A binder at this site has to cover greasy side chains while satisfying the charged groups beside them, since burying a charge without a partner is costly. The target is a sequence from TraI, a conjugative transfer relaxase of Gammaproteobacteria, and the binder is an antibody Fv. All structures and binding outcomes here are computed predictions, not laboratory measurements.

Target: MQRQQMVNFVKDLPILLTDGDYPDVDHSADGIRVTIQTLRQVANAHGIPAGQLLRGISASDECQFDEGETVLFTAHAKR

Starting binder: VH: EVQLVQSGRGLVRPGGSLRLSCAASGFTFSSNPMSWVRQGPGMGLEWVSTIFLSPSLTYYVDSVKGRFTISRDNSKDTLFLHMTSLRAEDTAVYYCAKNGVSLGLLNGFDSWGQGTLVTVSS VL: DIVMTQSPSTLSASVGDRVTITCRASQSIGNYLAWYQQKPGKAPKLLMYKADTLQTGVPSRFSGSGSGTEFTLTISSLQTDDFATYYCQKHHYVPLTFGPGTKVEIK

The predicted pose of the binder on its target:
């Protein structure tokens, strides 16, 4: 997947995670928190190598890895 | 101010094809998911299709899958719906709509085009 | 697939009445429910989303409640501008399914 395609996919990702097929997604005032295991399921569902998706997420200013367990997608208000 | 200006009405025979357009202004088009919603004569609203920021992420109501193609041209801030194999039940007013987005979530259709009447008739 | 239903299908009311419209989802949709108002010949107008968050510019006489599978839209004191058809919609992810509508008419 080309860099711009991955950037767009990562920006779409919080919306995709509201799909009812991902019940482990945590919605809070801080944003959307999801496990790395759920992100692997999303990658598989879209034919994307999980490592490639995780590298795309790590490159995003809108995401934060927690120490090896979850990713927080932050609110888009005023960055 | 957000504006969605749609193409004019279409009259087409069953089995025919038509392409609708929707020109957007007043917001960053490339950063918003966009949708088509239709309403048959005297009928309720029916979601037809959504395109995400990734132009390959496209979704359709079952009744139009394989016949309709949603697309976007981010360089011209324009949304399209290419309809083929049209049937009488596709007769409707077609609206383009902008999804509201906050906190990384869809928040309903906060802006709508004026509607385009498509009539599929022998 | 999630089916959205509304009740009543038609409602007759007078100016000043308190009006309540119900929307039901066949499966839980959390709080991801939007309400729209539509007048004849016009595009729909978003009233609220996330069940109870009022869209900018919508009068405070409109309010929403509910979560899971059952939701209500309430107009606390009906005005002449409020005679219209109201639609609910599941809005968090595709399919962005609408309910069948509730028409609010003059009694």

H: and L: mark the binder's heavy and light chains, and unprefixed residues belong to the target. Numbering is sequential along each chain. Each variant is made from, and compared with, the template, the best design so far.

Problem: Does changing H:Ser54 to Pro and H:Leu103 to Arg tend to improve or spoil binding?

Solution: It is predicted to spoil it, and no reliable pose emerges. In the template, H:Ser54 of CDR-H2 hydrogen-bonds to Asp12 and the Phe9 backbone, while H:Leu103 of CDR-H3 rests on Ala75. Proline lacks both a hydroxyl and a backbone NH, a plausible cause, though arginine may contribute.

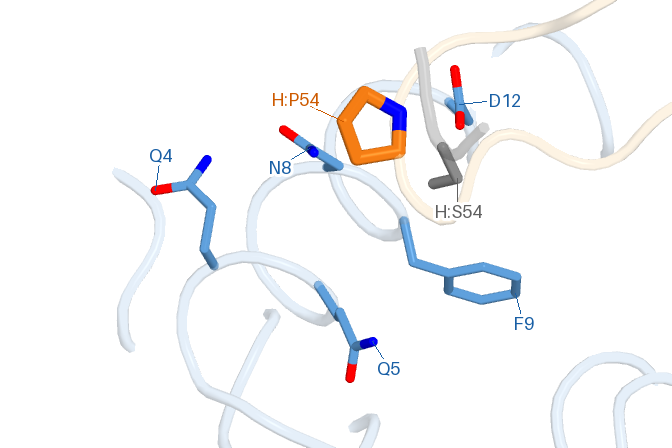
H:Ser54 to Pro, overlaid on the template's pose near Phe9 and Asp12, with the old side chain gray, the new one orange and target residues blue. Each close-up shows one of several predicted models, with close polar atoms joined by dashes; only those that persist from model to model count as bonds in the text.

Problem: Could changing H:Leu106 to Tyr cost the binder some of its grip?

Solution: Yes, the predicted grip loosens. This CDR-H3 leucine packs against Ile15, and with tyrosine the binder's placement is uncertain. A larger ring with a polar tip may fit poorly there.

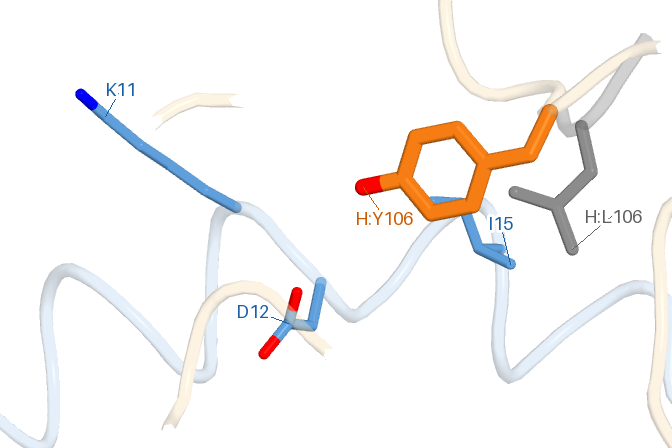
H:Leu106 to Tyr, overlaid on the template's pose near Asp12 and Ile15.

Problem: Label H:Gly104 to Ala as gain, loss or neutral for binding.

Solution: A predicted loss. The CDR-H3 glycine makes a backbone-to-backbone hydrogen bond with Ile15. The added methyl might disturb it, but without a dependable pose the cause stays open.

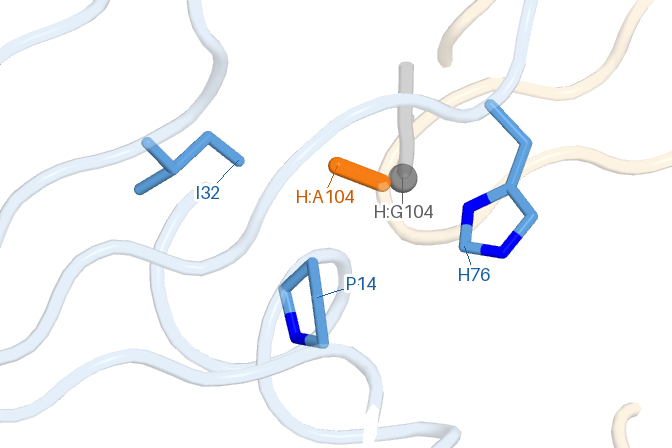
H:Gly104 to Ala, with Pro14, Ile32 and His76.

Problem: Is binding helped or harmed by changing H:Gly104 to Tyr and H:Leu105 to Trp?

Solution: It is greatly harmed in the prediction, and the complex is poorly defined. The template has the glycine's bond to Ile15 and the leucine's packing on Thr18 and Ile32. Two adjacent aromatic rings may be too bulky, but neither can be blamed alone.

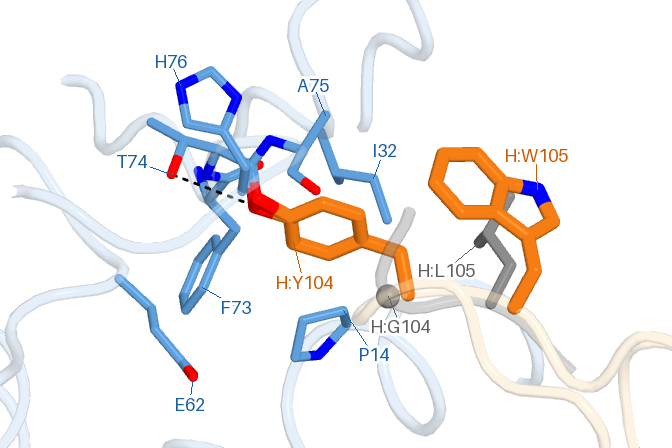
H:Gly104 to Tyr and H:Leu105 to Trp, with Pro14, Ile32 and Phe73.

Problem: Might changing L:Tyr93 to Glu weaken the binder's hold?

Solution: Yes, the modelled hold weakens sharply, leaving no trustworthy pose. The CDR-L3 tyrosine lies against Ile15, Leu16 and Asp19. Glutamate probably sacrifices that packing while bringing a negative charge close to Asp19.

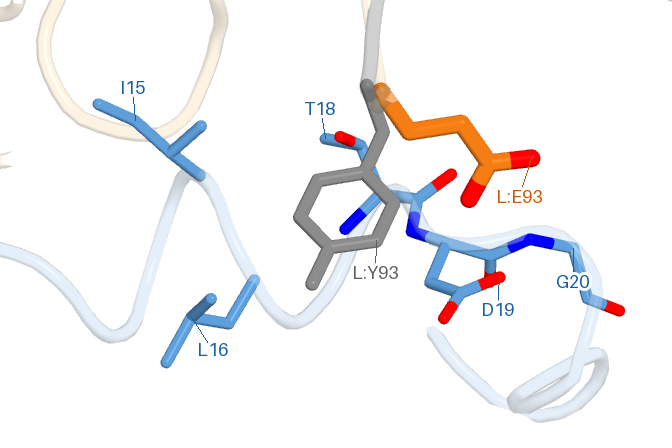
L:Tyr93 to Glu, overlaid on the template's pose near Ile15, Leu16 and Asp19.

Problem: Is H:Phe52 to Arg a gain, a loss or neutral?

Solution: A large predicted loss, with no settled placement. This CDR-H2 ring covers Asp12, Ile15 and Leu16. Arginine could in principle pair with Asp12, but it likely makes a poor cover for the two hydrophobic residues.

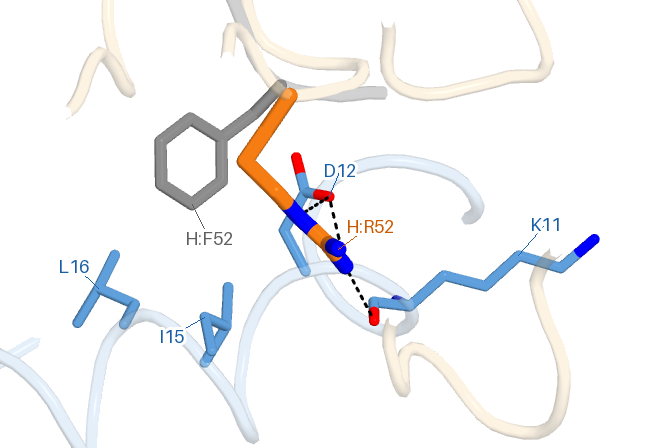
H:Phe52 to Arg, with Asp12, Ile15 and Leu16.

Problem: Does changing H:Pro33 to Tyr and H:Gly104 to Leu improve or spoil binding?

Solution: It greatly improves predicted binding, and this variant becomes the template. Where the CDR-H1 proline only grazes Ile15, tyrosine packs on it and hydrogen-bonds to Asp12. H:Leu104 trades the glycine's backbone bond for packing on Pro14, Ile32, Phe73, Thr74 and Ala75. H:Leu53 adds packing on Asn8 and Asp12, while L:His92 loses its bond and packing with Thr18.

Leucine may fill a hydrophobic patch that alanine is too short to span, and tyrosine suits a spot both greasy and acidic. Their separate contributions are unknown.

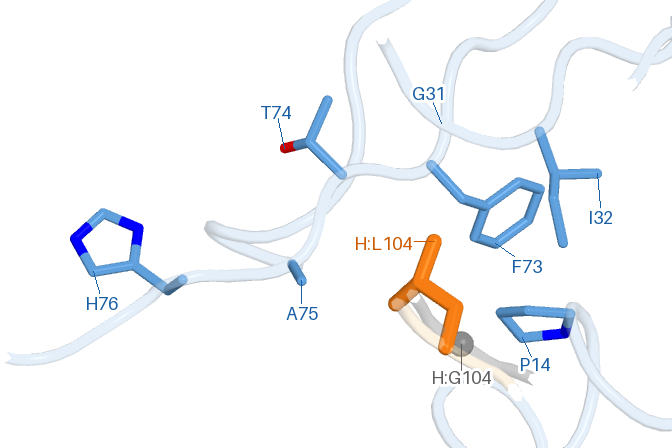
H:Gly104 to Leu, with Pro14, Ile32, Phe73, Thr74 and Ala75.

Problem: Could changing H:Ser54 to Asn, H:Leu57 to Lys and L:His92 to Met loosen the grip?

Solution: Yes, the computed grip loosens severely, and the pose becomes unreliable. Asparagine may not reproduce the serine's bonds to Phe9 and Asp12, and lysine puts a charge where leucine covers Phe9, Asp12 and Leu16. L:His92 only brushes the target, so suspicion falls on the heavy-chain pair.

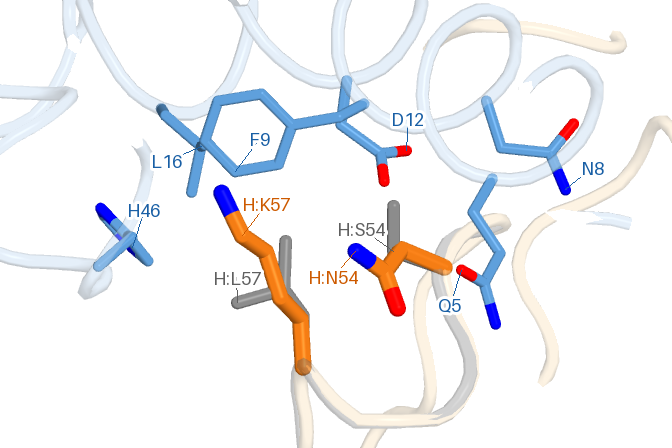
H:Leu57 to Lys and H:Ser54 to Asn, overlaid on the template's pose near Phe9, Asp12 and Leu16.

Problem: Classify H:Asn107 to Ser as gain, loss or neutral.

Solution: A predicted gain, carried into the template. Neither residue at this CDR-H3 position keeps steady contact with the target. However, H:Tyr33 gains a hydrogen bond to the Lys11 backbone and H:Leu105 now packs on Ile15. The effect appears indirect, perhaps through how the loop settles.

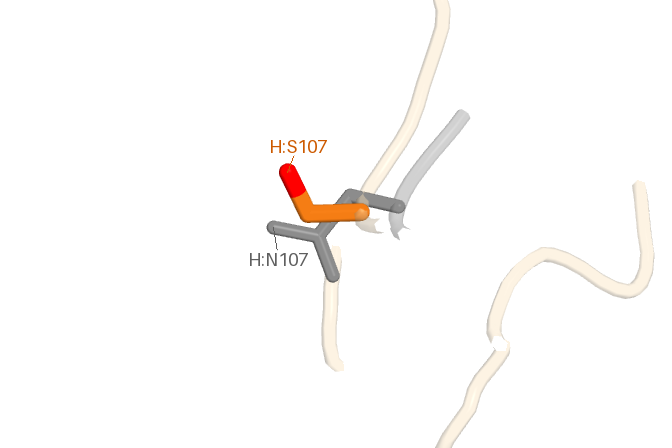
H:Asn107 to Ser, with no target residue close enough to draw.

Problem: Does binding benefit or suffer from changing H:Tyr33 to Lys, H:Leu57 to Ser and H:Leu104 to Pro?

Solution: It is predicted to suffer badly, and no credible complex forms. The changes remove the tyrosine serving Lys11, Asp12 and Ile15, the leucine over Phe9 and Leu16, and the leucine against Pro14 and Phe73. Lost hydrophobic cover is a likely cause, though the blame cannot be divided.

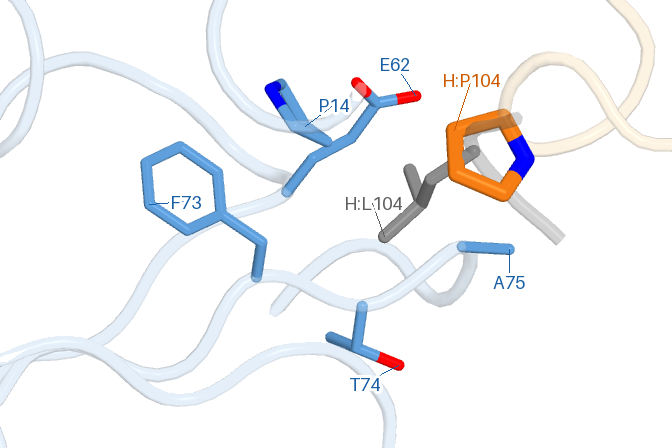
H:Leu104 to Pro, overlaid on the template's pose near Pro14, Phe73 and Thr74.

Problem: Could changing H:Phe52 to Leu, H:Leu106 to Asn and L:Tyr32 to Trp cost some grip?

Solution: Yes, the predicted grip is far looser. H:Leu52 keeps Asp12 and Ile15 but misses Leu16. H:Asn106 swaps packing on Ile15 for a hydrogen bond to the Ala75 backbone. L:Trp32 also reaches Ala75, where the tyrosine has no steady contact.

Elsewhere, H:Tyr59 picks up Ile15 and Asp19 and L:Val94 picks up Ile15, but H:Leu104 leaves Phe73 and Thr74, and L:Tyr93 stops packing on Asp19. The new contacts apparently cannot replace the lost packing.

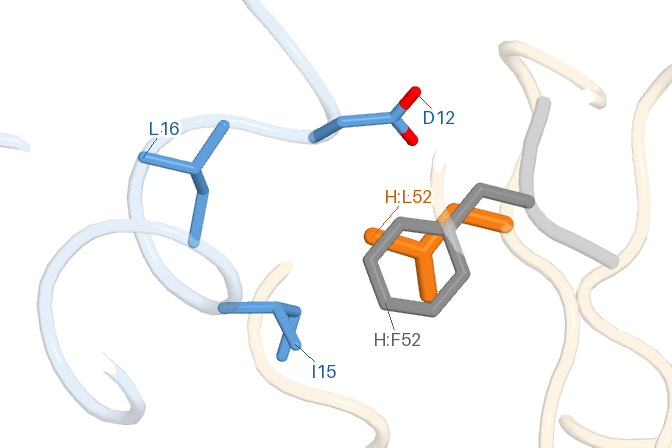
H:Phe52 to Leu, with Asp12, Ile15 and Leu16.

Problem: Label H:Leu57 to Ile as gain, loss or neutral.

Solution: Neutral in the prediction, so the template stands. Isoleucine still covers Phe9 and Leu16, touching His46 in place of Asp12. A hydrophobic side chain of similar size seems to serve equally well.

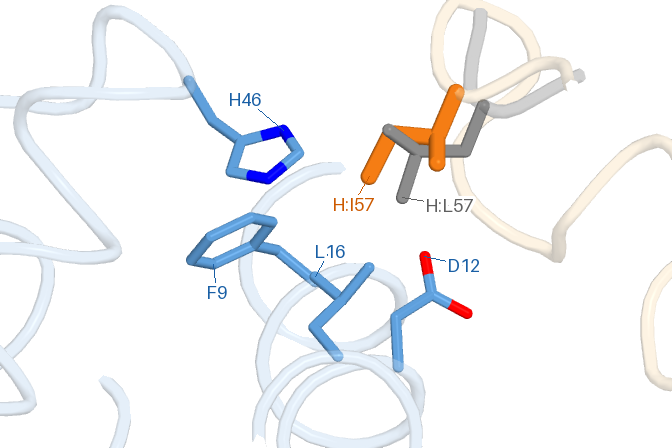
H:Leu57 to Ile, with Phe9, Asp12, Leu16 and His46.

Problem: Does changing H:Ser31 to Asp and L:His92 to Thr tend to improve or spoil binding?

Solution: It is predicted to do neither, and is not kept. H:Asp31 in CDR-H1 forms a salt bridge with Lys11, where serine has no steady contact. Threonine, like histidine, only skims Ile15 and Thr18. The bridge may merely repay the cost of taking its charges from water.

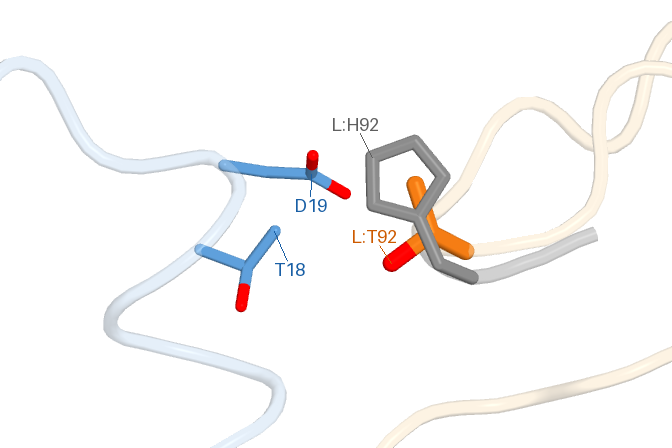
L:His92 to Thr, with Thr18 and Asp19.

Problem: Might changing H:Leu103 to Asn, L:His92 to Thr and L:Val94 to Lys weaken the hold?

Solution: No, the modelled hold tightens, and all three changes enter the template. H:Leu103 by now has no steady contact, and neither does its replacement or L:Thr92. Unlike valine, L:Lys94 packs on Asp19 and hydrogen-bonds to it through its own backbone. H:Tyr59 also bonds to and packs on Asp19, and L:Tyr93 exchanges packing there for a backbone hydrogen bond.

This network plausibly explains the gain, although lysine forms no evident salt bridge and is never tested alone.

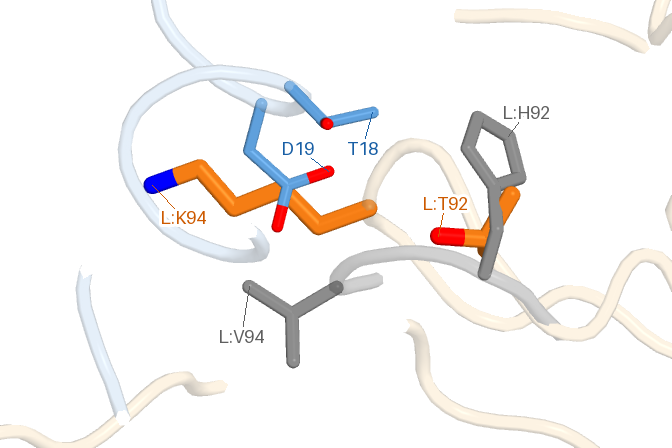
L:Val94 to Lys and L:His92 to Thr, with Thr18 and Asp19.

Problem: Do H:Ser54 to Asn, H:Tyr59 to Ile and H:Leu104 to Tyr together make a gain, a loss or no difference?

Solution: A large predicted loss, without a dependable pose. Asparagine again threatens the bonds to Phe9 and Asp12, isoleucine lacks a hydroxyl for Asp19, and tyrosine may crowd the Pro14 and Phe73 patch. Any of these could be responsible.

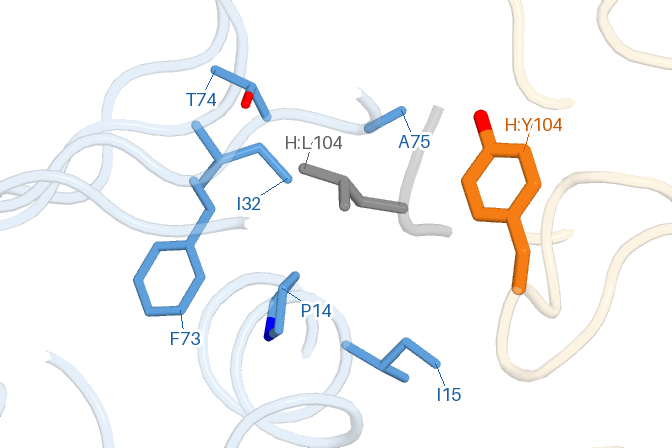
H:Leu104 to Tyr, overlaid on the template's pose near Pro14, Ile32 and Phe73.

Problem: Is binding improved or spoiled by changing H:Tyr33 to Arg, H:Leu53 to Trp and L:Tyr93 to Leu?

Solution: Predicted binding is badly spoiled, and the placement is uncertain. In the template, H:Tyr33 bonds to Lys11 and Asp12 while covering Ile15, H:Leu53 lies against Asn8 and Lys11, and L:Tyr93 packs on Thr18. Losing both rings while enlarging H:Leu53 may upset the fit, but no single cause is isolated.

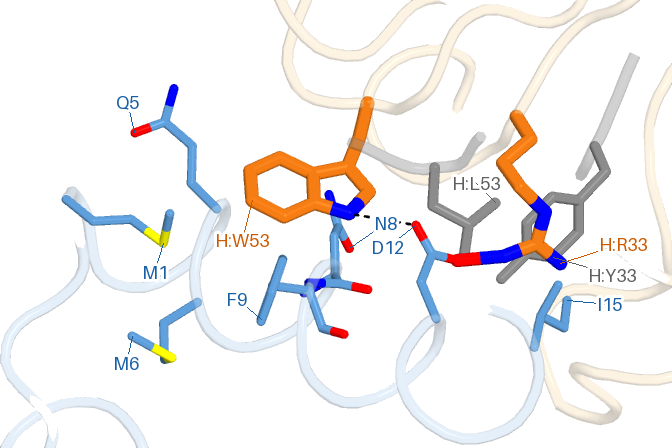
H:Leu53 to Trp and H:Tyr33 to Arg, with Asn8, Phe9, Asp12 and Ile15.

The best design carries the changes to H:Tyr33, H:Asn103, H:Leu104, H:Ser107, L:Thr92 and L:Lys94. It is predicted to bind far better than the starting binder, with a confidently modelled interface.

Final binder: VH: EVQLVQSGRGLVRPGGSLRLSCAASGFTFSSNYMSWVRQGPGMGLEWVSTIFLSPSLTYYVDSVKGRFTISRDNSKDTLFLHMTSLRAEDTAVYYCAKNGVSNLLLSGFDSWGQGTLVTVSS VL: DIVMTQSPSTLSASVGDRVTITCRASQSIGNYLAWYQQKPGKAPKLLMYKADTLQTGVPSRFSGSGSGTEFTLTISSLQTDDFATYYCQKHTYKPLTFGPGTKVEIK

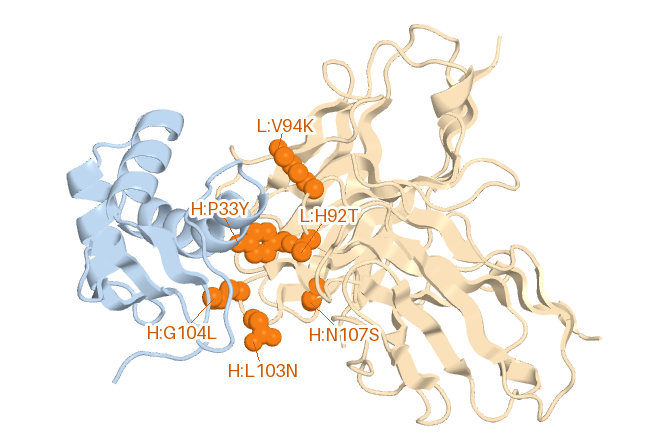
The whole final complex, with the target pale blue, the binder pale orange and side chains that differ from the start as orange spheres.

For this target, the predictions favor hydrophobic cover combined with hydrogen bonds to its two interface aspartates. The helical face bearing Phe9, Ile15 and Leu16 suits aromatic H:Tyr33 and H:Phe52, leucine or isoleucine at H:57, and H:Leu106. Mid-sized hydrophobes, H:Leu104 and H:Leu105, cover Pro14 and Ile32, with the former reaching Phe73. Asp12 takes bonds from H:Tyr33, the small H:Ser54 and the H:Leu53 backbone, and Asp19 from H:Tyr59 and the backbones of L:Tyr93 and L:Lys94. Away from direct contact, serine is favored over asparagine at H:107.

The predictions disfavor charge at H:52, an acid at L:93, and tyrosine or asparagine at H:106. On the weaker evidence of combined changes, they also discourage replacing H:Ser54, putting charge at H:33 or H:57, and placing large rings at H:53, H:104 or H:105.